The site on this target, a WXG100 family type VII secretion target from Mycobacteriaceae, mixes oily and charged surface. Nonpolar side chains on helices and a phenylalanine on an adjoining loop lie among acids, arginines and other polar groups. A binder, here a 122-residue nanobody, has to cover the hydrocarbon without leaving those polar groups short of partners. All structures and outcomes below are computed, not measured in an assay.

Target sequence: MATSISAVEASQPARLVSAAADVGAMASQLDHLITTQRESIAELRDGWTGGAADAAIARGEQNLAVQEALRDKLHALQGVLASGGGQLNSARTALLDMVGDLRGQGWEISDDGVTTPPPNLSEAFRSVPQAYTLLIQRLLETYDVIDDETAHTFPIFEPGG

Starting nanobody: QVQLQESGGGSVQAGGSLKLSCAASGRTSSILLMGWFRQAPGQDREFVATISWEGGTNYADSVKGRFTISRDNAKNTGYLQMNSLKPEDTAVYYCAALLIASGRRLEDAVYWGQGTQVTVSS

Co-folded model of the target and the binder:
Amino acid sequence: MATSISAVEASQPARLVSAAADVGAMASQLDHLITTQRESIAELRDGWTGGAADAAIARGEQNLAVQEALRDKLHALQGVLASGGGQLNSARTALLDMVGDLRGQGWEISDDGVTTPPPNLSEAFRSVPQAYTLLIQRLLETYDVIDDETAHTFPIFEPGG
Amino acid sequence: QVQLQESGGGSVQAGGSLKLSCAASGRTSSILLMGWFRQAPGQDREFVATISWEGGTNYADSVKGRFTISRDNAKNTGYLQMNSLKPEDTAVYYCAALLIASGRRLEDAVYWGQGTQVTVSS
Repeated sequence: MATSISAVEASQPARLVSAAADVGAMASQLDHLITTQRESIAELRDGWTGGAADAAIARGEQNLAVQEALRDKLHALQGVLASGGGQLNSARTALLDMVGDLRGQGWEISDDGVTTPPPNLSEAFRSVPQAYTLLIQRLLETYDVIDDETAHTFPIFEPGG
Repeated sequence: QVQLQESGGGSVQAGGSLKLSCAASGRTSSILLMGWFRQAPGQDREFVATISWEGGTNYADSVKGRFTISRDNAKNTGYLQMNSLKPEDTAVYYCAALLIASGRRLEDAVYWGQGTQVTVSS
């Protein structure tokens, strides 16, 4: 359950942002197809009458409604991936920059965020290790919350229509 | 960078009370700790108290039970309530803020106020 520094370091939230772009492109392609089909139905409506024409138009309009719902879900997914990926990337950068900076100055930092200062830390700084431990652990907790929210935000697909 | 402005110093009789304030301005979102130090004439600067961003406190033994540190994160202000003051508490009191180091040494991430005089008469 608890996210670790090594797990955050191994993560690639920038890929979620890239996936958002791909999903956006799919939504745009579907929108183009919907537009083309809507034009075809309008042409059919202008040039064909009778019971068979009415049934064909109604079926086409029903199929378009399903496609429009899918396009809308793809746009929602795009938004979740872009927002969640961006937030995760920002949190990852903040955490790893802080950890790397402290380690470069001789601090030891466990994978769950517990800090140990370098030797000869002045007594004036005696509160600093606990303050950094709490901050790092809060950043790990924040990353975990964002990751969980991103994973669970896509709406459940409604049964067919 | 942050700037620190102390206030609340002055003269009191032994047994009296004072409340010091330290208002922080500038890049205050990076403040990890706020604290108070004091320096009497001819002596080194001495730790008094610190408070972390989550509210954890530490006190020097000489002030435990008499001084209380607190902070208001919304106002970026720290406070030191000093009760049961003794002549030995006479000093210039300095507010300090430690920012997240971001590649600097800890010493270079500490910002100090200009100090406020506290004088306790016997």

Numbering runs sequentially along each chain and follows no antibody scheme. At the start, the binder's CDR1 loop lies over target V128, A131 and Y132. CDR2 hydrogen-bonds to target S127 and sets its W53 against target L134, L135 and R138, while CDR3 reaches from target F125 to D101 and Q105. Every mutation is in the binder, and each round starts from the best design so far, the parent.

Round 1 makes R105->M in CDR3, where the arginine only grazes target Q105. Predicted binding strength is lower than for the parent, which is kept. The variant cannot be placed reliably on the target, and so faint an original contact does little to explain the loss.

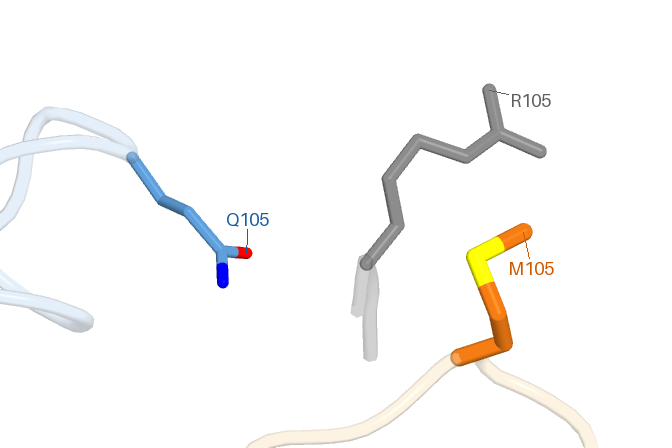
R105->M laid onto the parent's pose near target Q105, with the old side chain gray, the new one orange and target residues blue. These views use one predicted model apiece and draw its polar contacts as dashes; the text goes by what most predictions agree on, which may be fewer bonds.

Round 2 makes L98->K in CDR3, replacing a leucine that rests against target V128. With this mutation, the binder is predicted to bind better, and K98 is carried forward. The lysine finds no lasting partner, but the interface shifts around it. Binder W53 gains packing against target A131, the binder G103 backbone bonds to target Q105, binder F47 moves from target R126 to E123, and binder L33 loses its packing against target S127 and A131. The benefit may come from this reseating.

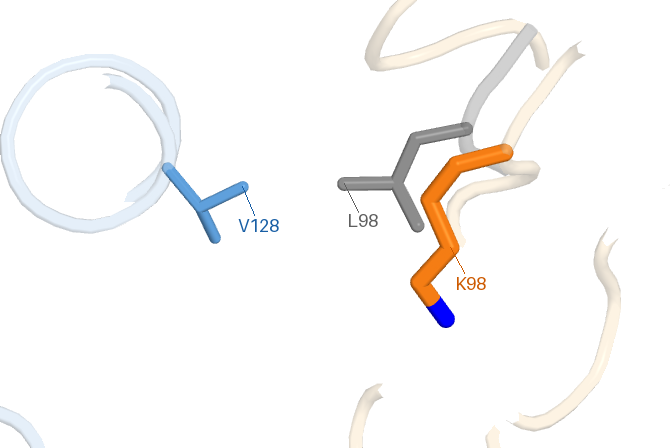
L98->K beside target V128.

Round 3 combines E54->N/I100->P/A101->V. In CDR2, E54 lies against target L134. In CDR3, I100 meets target L135 and A101 has no regular partner. Computed affinity stands far below that of the parent. No dependable pose emerges, and this round alone cannot divide the blame among the three.

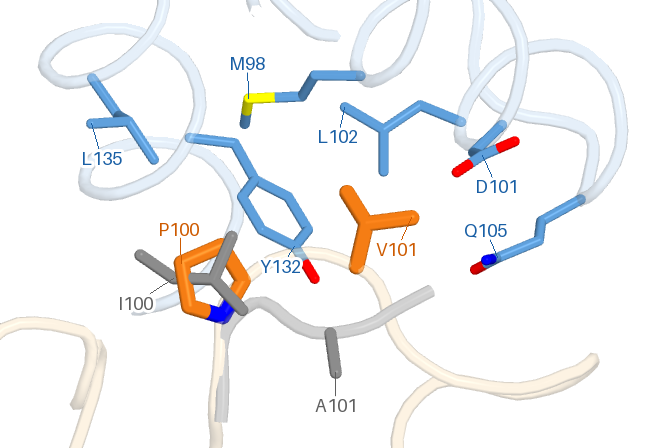
I100->P/A101->V among target M98, D101, Y132 and L135.

Round 4 changes CDR2 with T50->I/G56->A/Y59->W. T50 brushes target A124 and S127, while the other two make no consistent contact. Modelled against the target, the variant shows a large loss in affinity. Its placement is uncertain. All three side chains grow, so crowding is a possible cause, but none is tested alone.

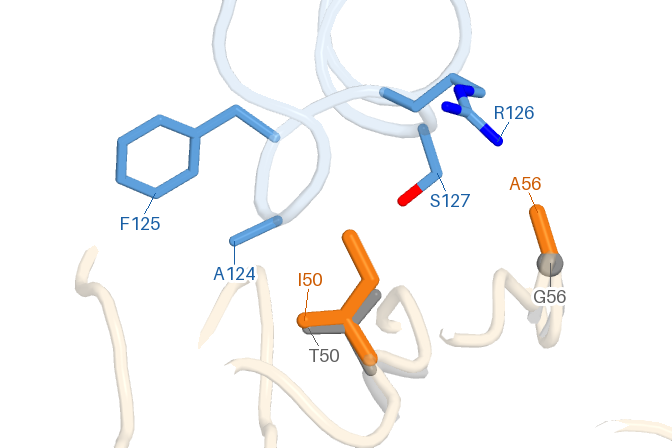
T50->I/G56->A on the parent's pose, with target A124, F125, R126 and S127.

Round 5 takes I100->P by itself, replacing the isoleucine that contacts target L135. The prediction is that binding is sharply down. There is no trustworthy complex to inspect. Proline shortens the side chain and restricts the backbone, and CDR3 may be unable to absorb that in this parent.

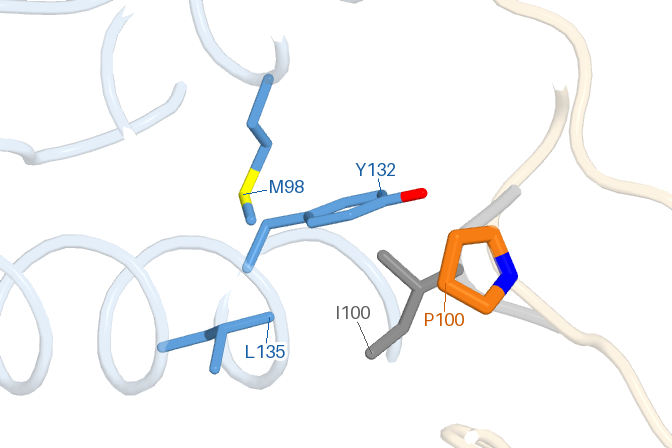
I100->P on the parent's pose, near target M98, Y132 and L135.

Round 6 isolates A101->V, at a CDR3 position with no stable hold on the target. Binding is expected to be comparable, and the parent stays. Valine finds no steady partner either, which suggests that the extra carbon fits but has nothing to cover in this pose.

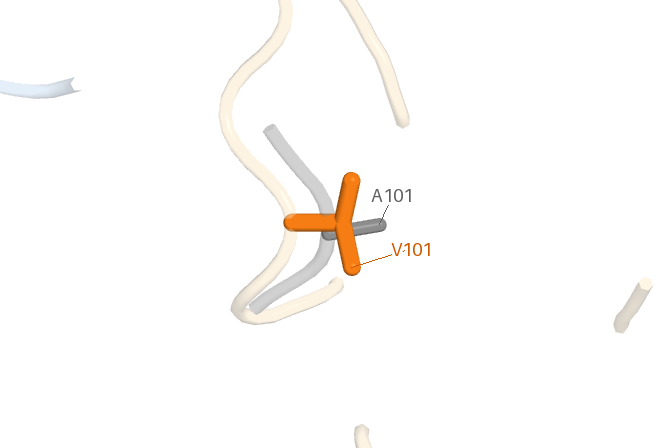
A101->V, with no target residue near enough to draw.

Round 7 makes S30->I in CDR1, where the serine has no persistent target contact. Modelled binding strength is much lower than for the parent. The variant has no convincing pose, and the contacts do not explain why. A bulky, branched side chain might alter the shape of CDR1.

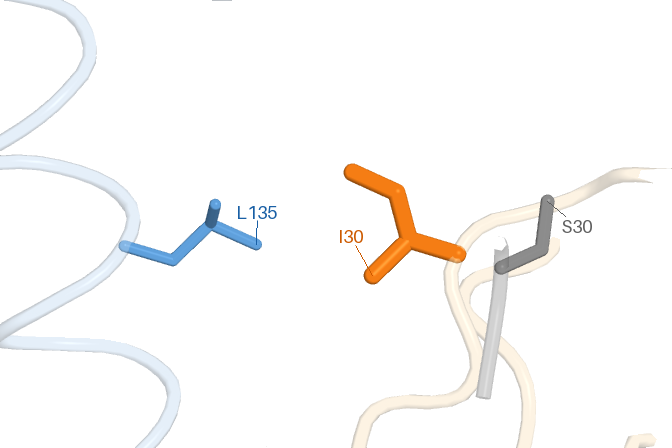
S30->I with target L135.

Round 8 makes Y59->D in CDR2, at a tyrosine that does not reliably touch the target in this parent. The binder is predicted to bind about equally well, so the mutation is not kept. The aspartate just reaches target R126, while binder W53 loses its packing against target A131. Opposite charges that meet so loosely, probably in water, may be worth little.

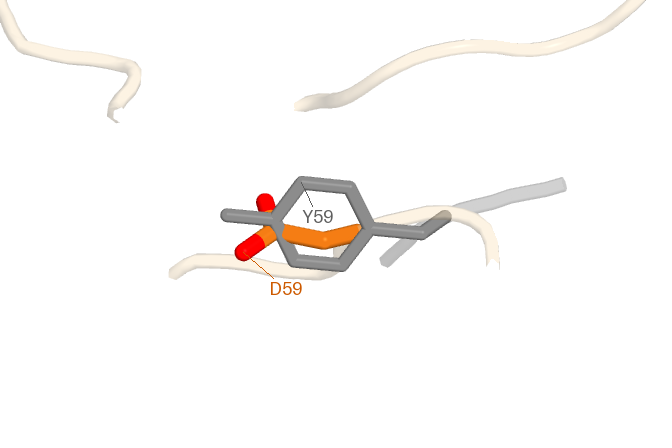
Y59->D, with no target residue within drawing range.

Round 9 combines L33->E/T50->V/W53->M. L33 in CDR1 skims target A124, S127 and V128, and T50 skims the first two. W53 hydrogen-bonds to the backbone of target A131 and presses against that residue, L134, L135 and R138. Predicted affinity stands far below the parent's, with no reliable pose. Methionine can replace neither the indole's broad face nor its hydrogen-bond donor, and glutamate brings charge toward nonpolar surface. Either could matter, as could the lost threonine hydroxyl.

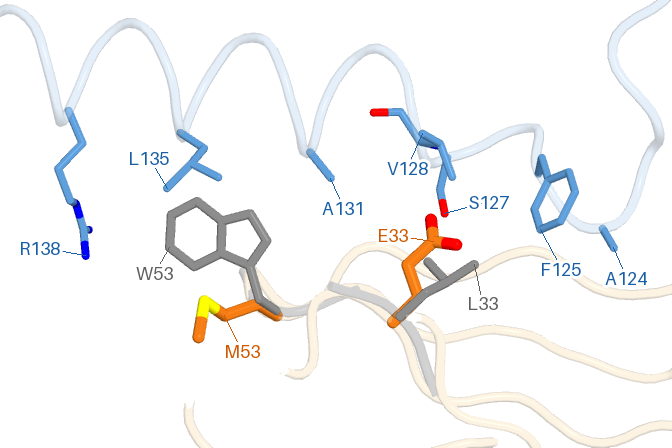
L33->E/W53->M on the parent's pose, facing target S127, V128, A131, L135 and R138.

Round 10 makes L32->Y/N58->W/Y59->N. L32 in CDR1 sits against target V128, A131 and Y132. In CDR2, N58 touches and hydrogen-bonds to target R126, and Y59 has no steady partner. The computed result is a large loss in affinity. The complex is too uncertain to read, though two larger rings at positions already in contact could plausibly disturb the fit.

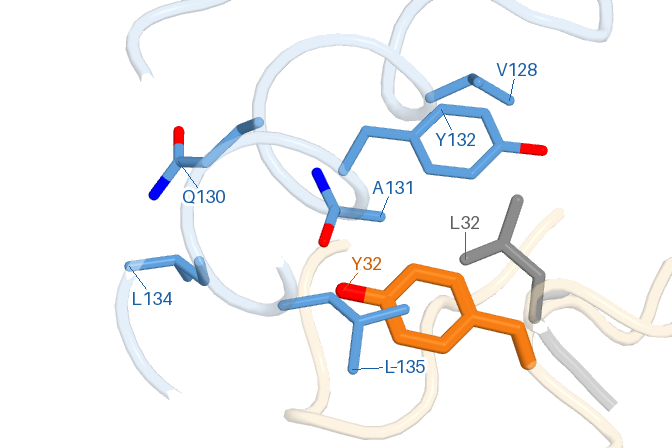
L32->Y on the parent's pose, near target V128, A131 and Y132.

Round 11 makes E107->G in CDR3, where the glutamate lies along target F125. The computed call is that binding is steeply down. No credible pose results. Glycine removes the carbons that meet the ring and also loosens the backbone, and either effect may be responsible.

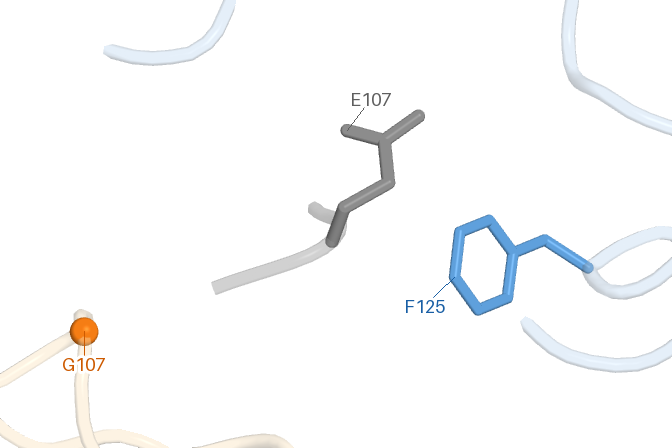
E107->G on the parent's pose, beside target F125.

Round 12 makes V110->L in CDR3, at a valine with no sustained target contact. Binding is expected to be better, and the parent now carries K98 and L110. The leucine reaches target F125, probably because its extra carbon spans a gap that valine leaves. Binder K98 and the backbone of binder I100 both gain hydrogen bonds to target Y132, and the binder G103 backbone switches from target Q105 to D101. These changes may share in the gain.

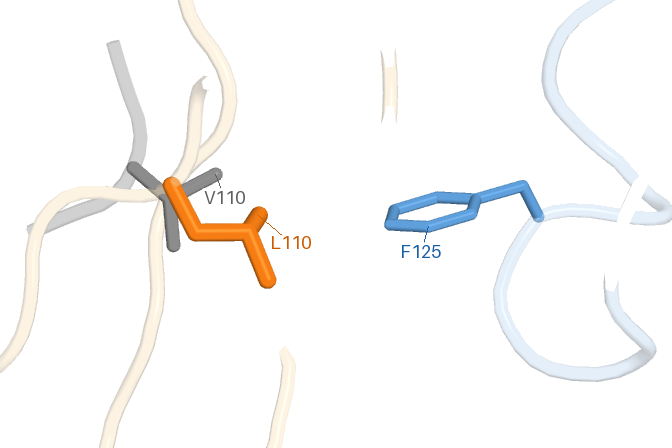
V110->L beside target F125.

Round 13 tries I100->P on the new parent, whose isoleucine contacts target M98 and L135 and bonds through its backbone to target Y132. Predicted binding strength is far lower than for the parent. The pose is again unresolved, so L110 is apparently not enough to accommodate the proline.

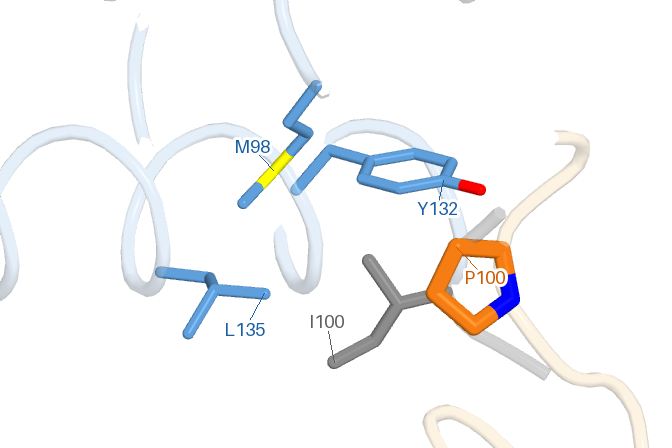
I100->P overlaid on the parent's pose, with target M98, Y132 and L135.

Round 14 makes S52->T in CDR2, where the serine lightly touches target S127 and A131. The modelled binder binds about as well as before, and the parent is unchanged. Threonine settles against both residues and binder T50 gains a hydrogen bond to the target A124 backbone, but binder L33 loses contact with target F125. The gains and the loss may cancel.

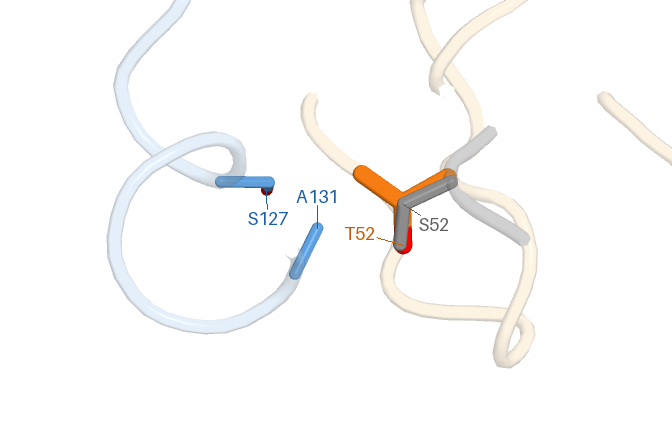
S52->T with target S127 and A131.

Round 15 makes I100->S, replacing the CDR3 side chain that covers target M98 and L135 next to the backbone bond with target Y132. Computed affinity stands far below that of the parent. No pose can be trusted, but a small hydroxyl side chain is probably a poor partner for methionine and leucine.

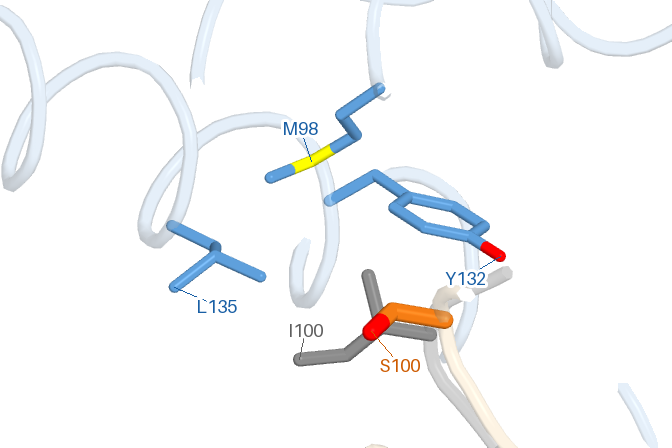
I100->S on the parent's pose, near target M98, Y132 and L135.

Round 16 makes E54->L in CDR2, where the glutamate leans on target A131 and L134. The variant shows a large predicted loss in affinity and cannot be positioned with confidence. Those nonpolar contacts do not explain it, since leucine ought to suit them. The acid may help through solvation or a longer-range attraction to target R138, although no salt bridge is seen.

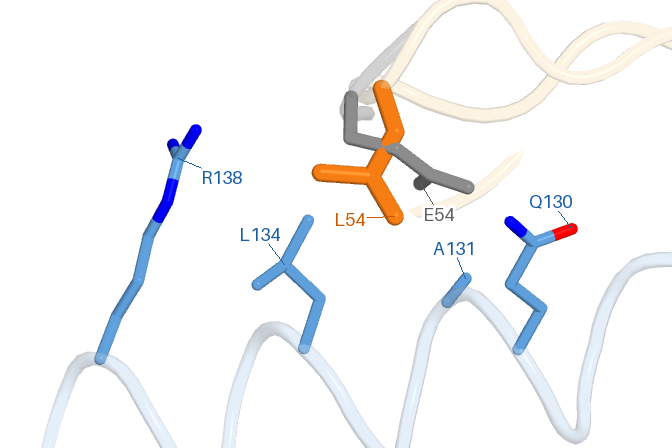
E54->L among target Q130, A131, L134 and R138.

Round 17 changes CDR3 with K98->L/S102->T/E107->D. K98 hydrogen-bonds to target Y132, S102 grazes target D101 and Q105, and E107 lies against target F125. The prediction is that binding is far down, with no well-defined complex. Leucine cannot make the lysine's bond, and aspartate has less reach toward the ring. Both explanations agree with earlier rounds, but neither can be separated from the effect of T102.

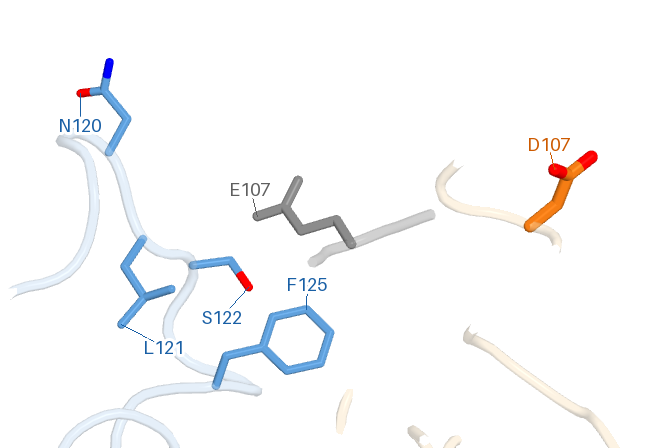
E107->D on the parent's pose, near target N120, L121, S122 and F125.

Round 18 combines S52->T/I100->P/A101->V. S52 brushes target S127 and A131, I100 covers target M98 and L135 with its backbone bonded to target Y132, and A101 just meets target D101. Binding is expected to be better, and all three mutations are kept. Proline preserves the isoleucine's contacts, including the backbone bond. V101 packs against target M98 and D101, and T52 against target S127 and A131. Binder T50 now rests on target A124 and bonds to its backbone, while binder N58 trades a bond to the target E123 backbone for one to target S127.

Tried singly, two of these mutations are neutral in the predictions and the proline is very harmful, so they appear to depend on each other. Perhaps a stiffer CDR3 pays off once valine adds packing beside it and threonine steadies CDR2. The proline and valine also appear together in round 3, but with N54 and without T52 or L110, so the deciding difference is unknown.

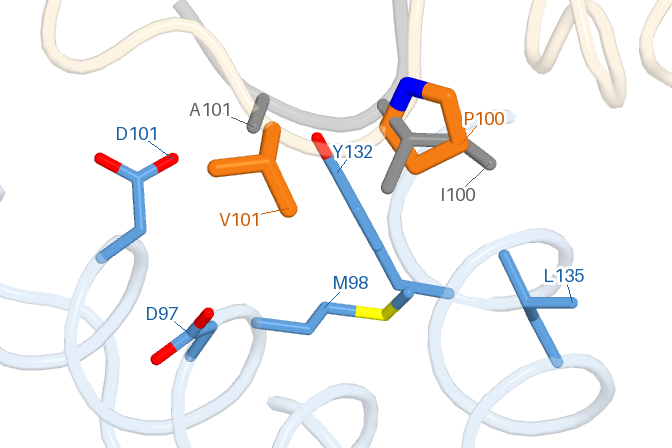
I100->P/A101->V with target D97, M98, D101, Y132 and L135.

The best design overall is that of round 18, which carries S52->T/L98->K/I100->P/A101->V/V110->L. It is predicted to bind far better than the starting nanobody, with moderate confidence in the modelled interface.

Final nanobody: QVQLQESGGGSVQAGGSLKLSCAASGRTSSILLMGWFRQAPGQDREFVATITWEGGTNYADSVKGRFTISRDNAKNTGYLQMNSLKPEDTAVYYCAAKLPVSGRRLEDALYWGQGTQVTVSS

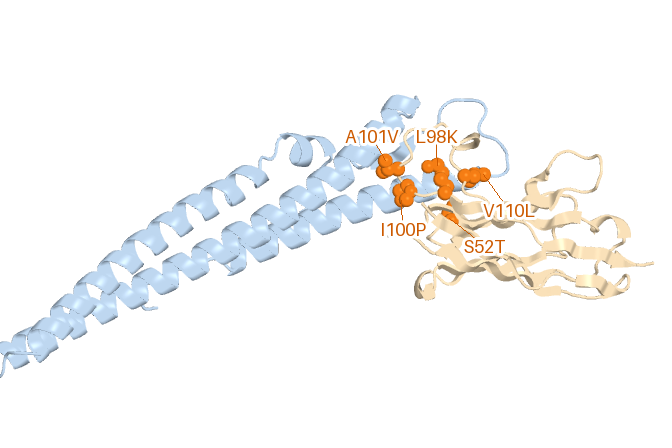
The whole final complex, with the target pale blue, the binder pale orange and side chains that differ from the start as orange spheres.

The predictions favor a binder that covers three nonpolar areas of this target. Around target F125, binder L33, L106, E107 and L110 supply side-chain carbon, and leucine does better than valine at 110. Along target A131, L134 and L135, the best design keeps binder W53, a broad ring with a hydrogen-bond donor, supported by L32, T52 and E54. Over target M98 and L135, binder position 100 favors a nonpolar residue, either isoleucine or proline accompanied by T52 and V101. Polar contacts frame this packing: binder K98 bonds to target Y132, the CDR3 backbone to target D101, Q105 and Y132, and binder T50 and N58 to target A124 and S127, respectively.

On the binder, the predictions argue against serine or an unsupported proline at 100, glycine at 107, and the nonpolar replacements tried at S30, E54 and R105. Enlarging several CDR1 and CDR2 residues together, or replacing W53 alongside L33 and T50, also fares poorly, though the individual causes are unresolved. What they favor is a small addition of carbon within reach of a nonpolar target residue, with the surrounding hydrogen bonds maintained and each mutation judged in the company of the others.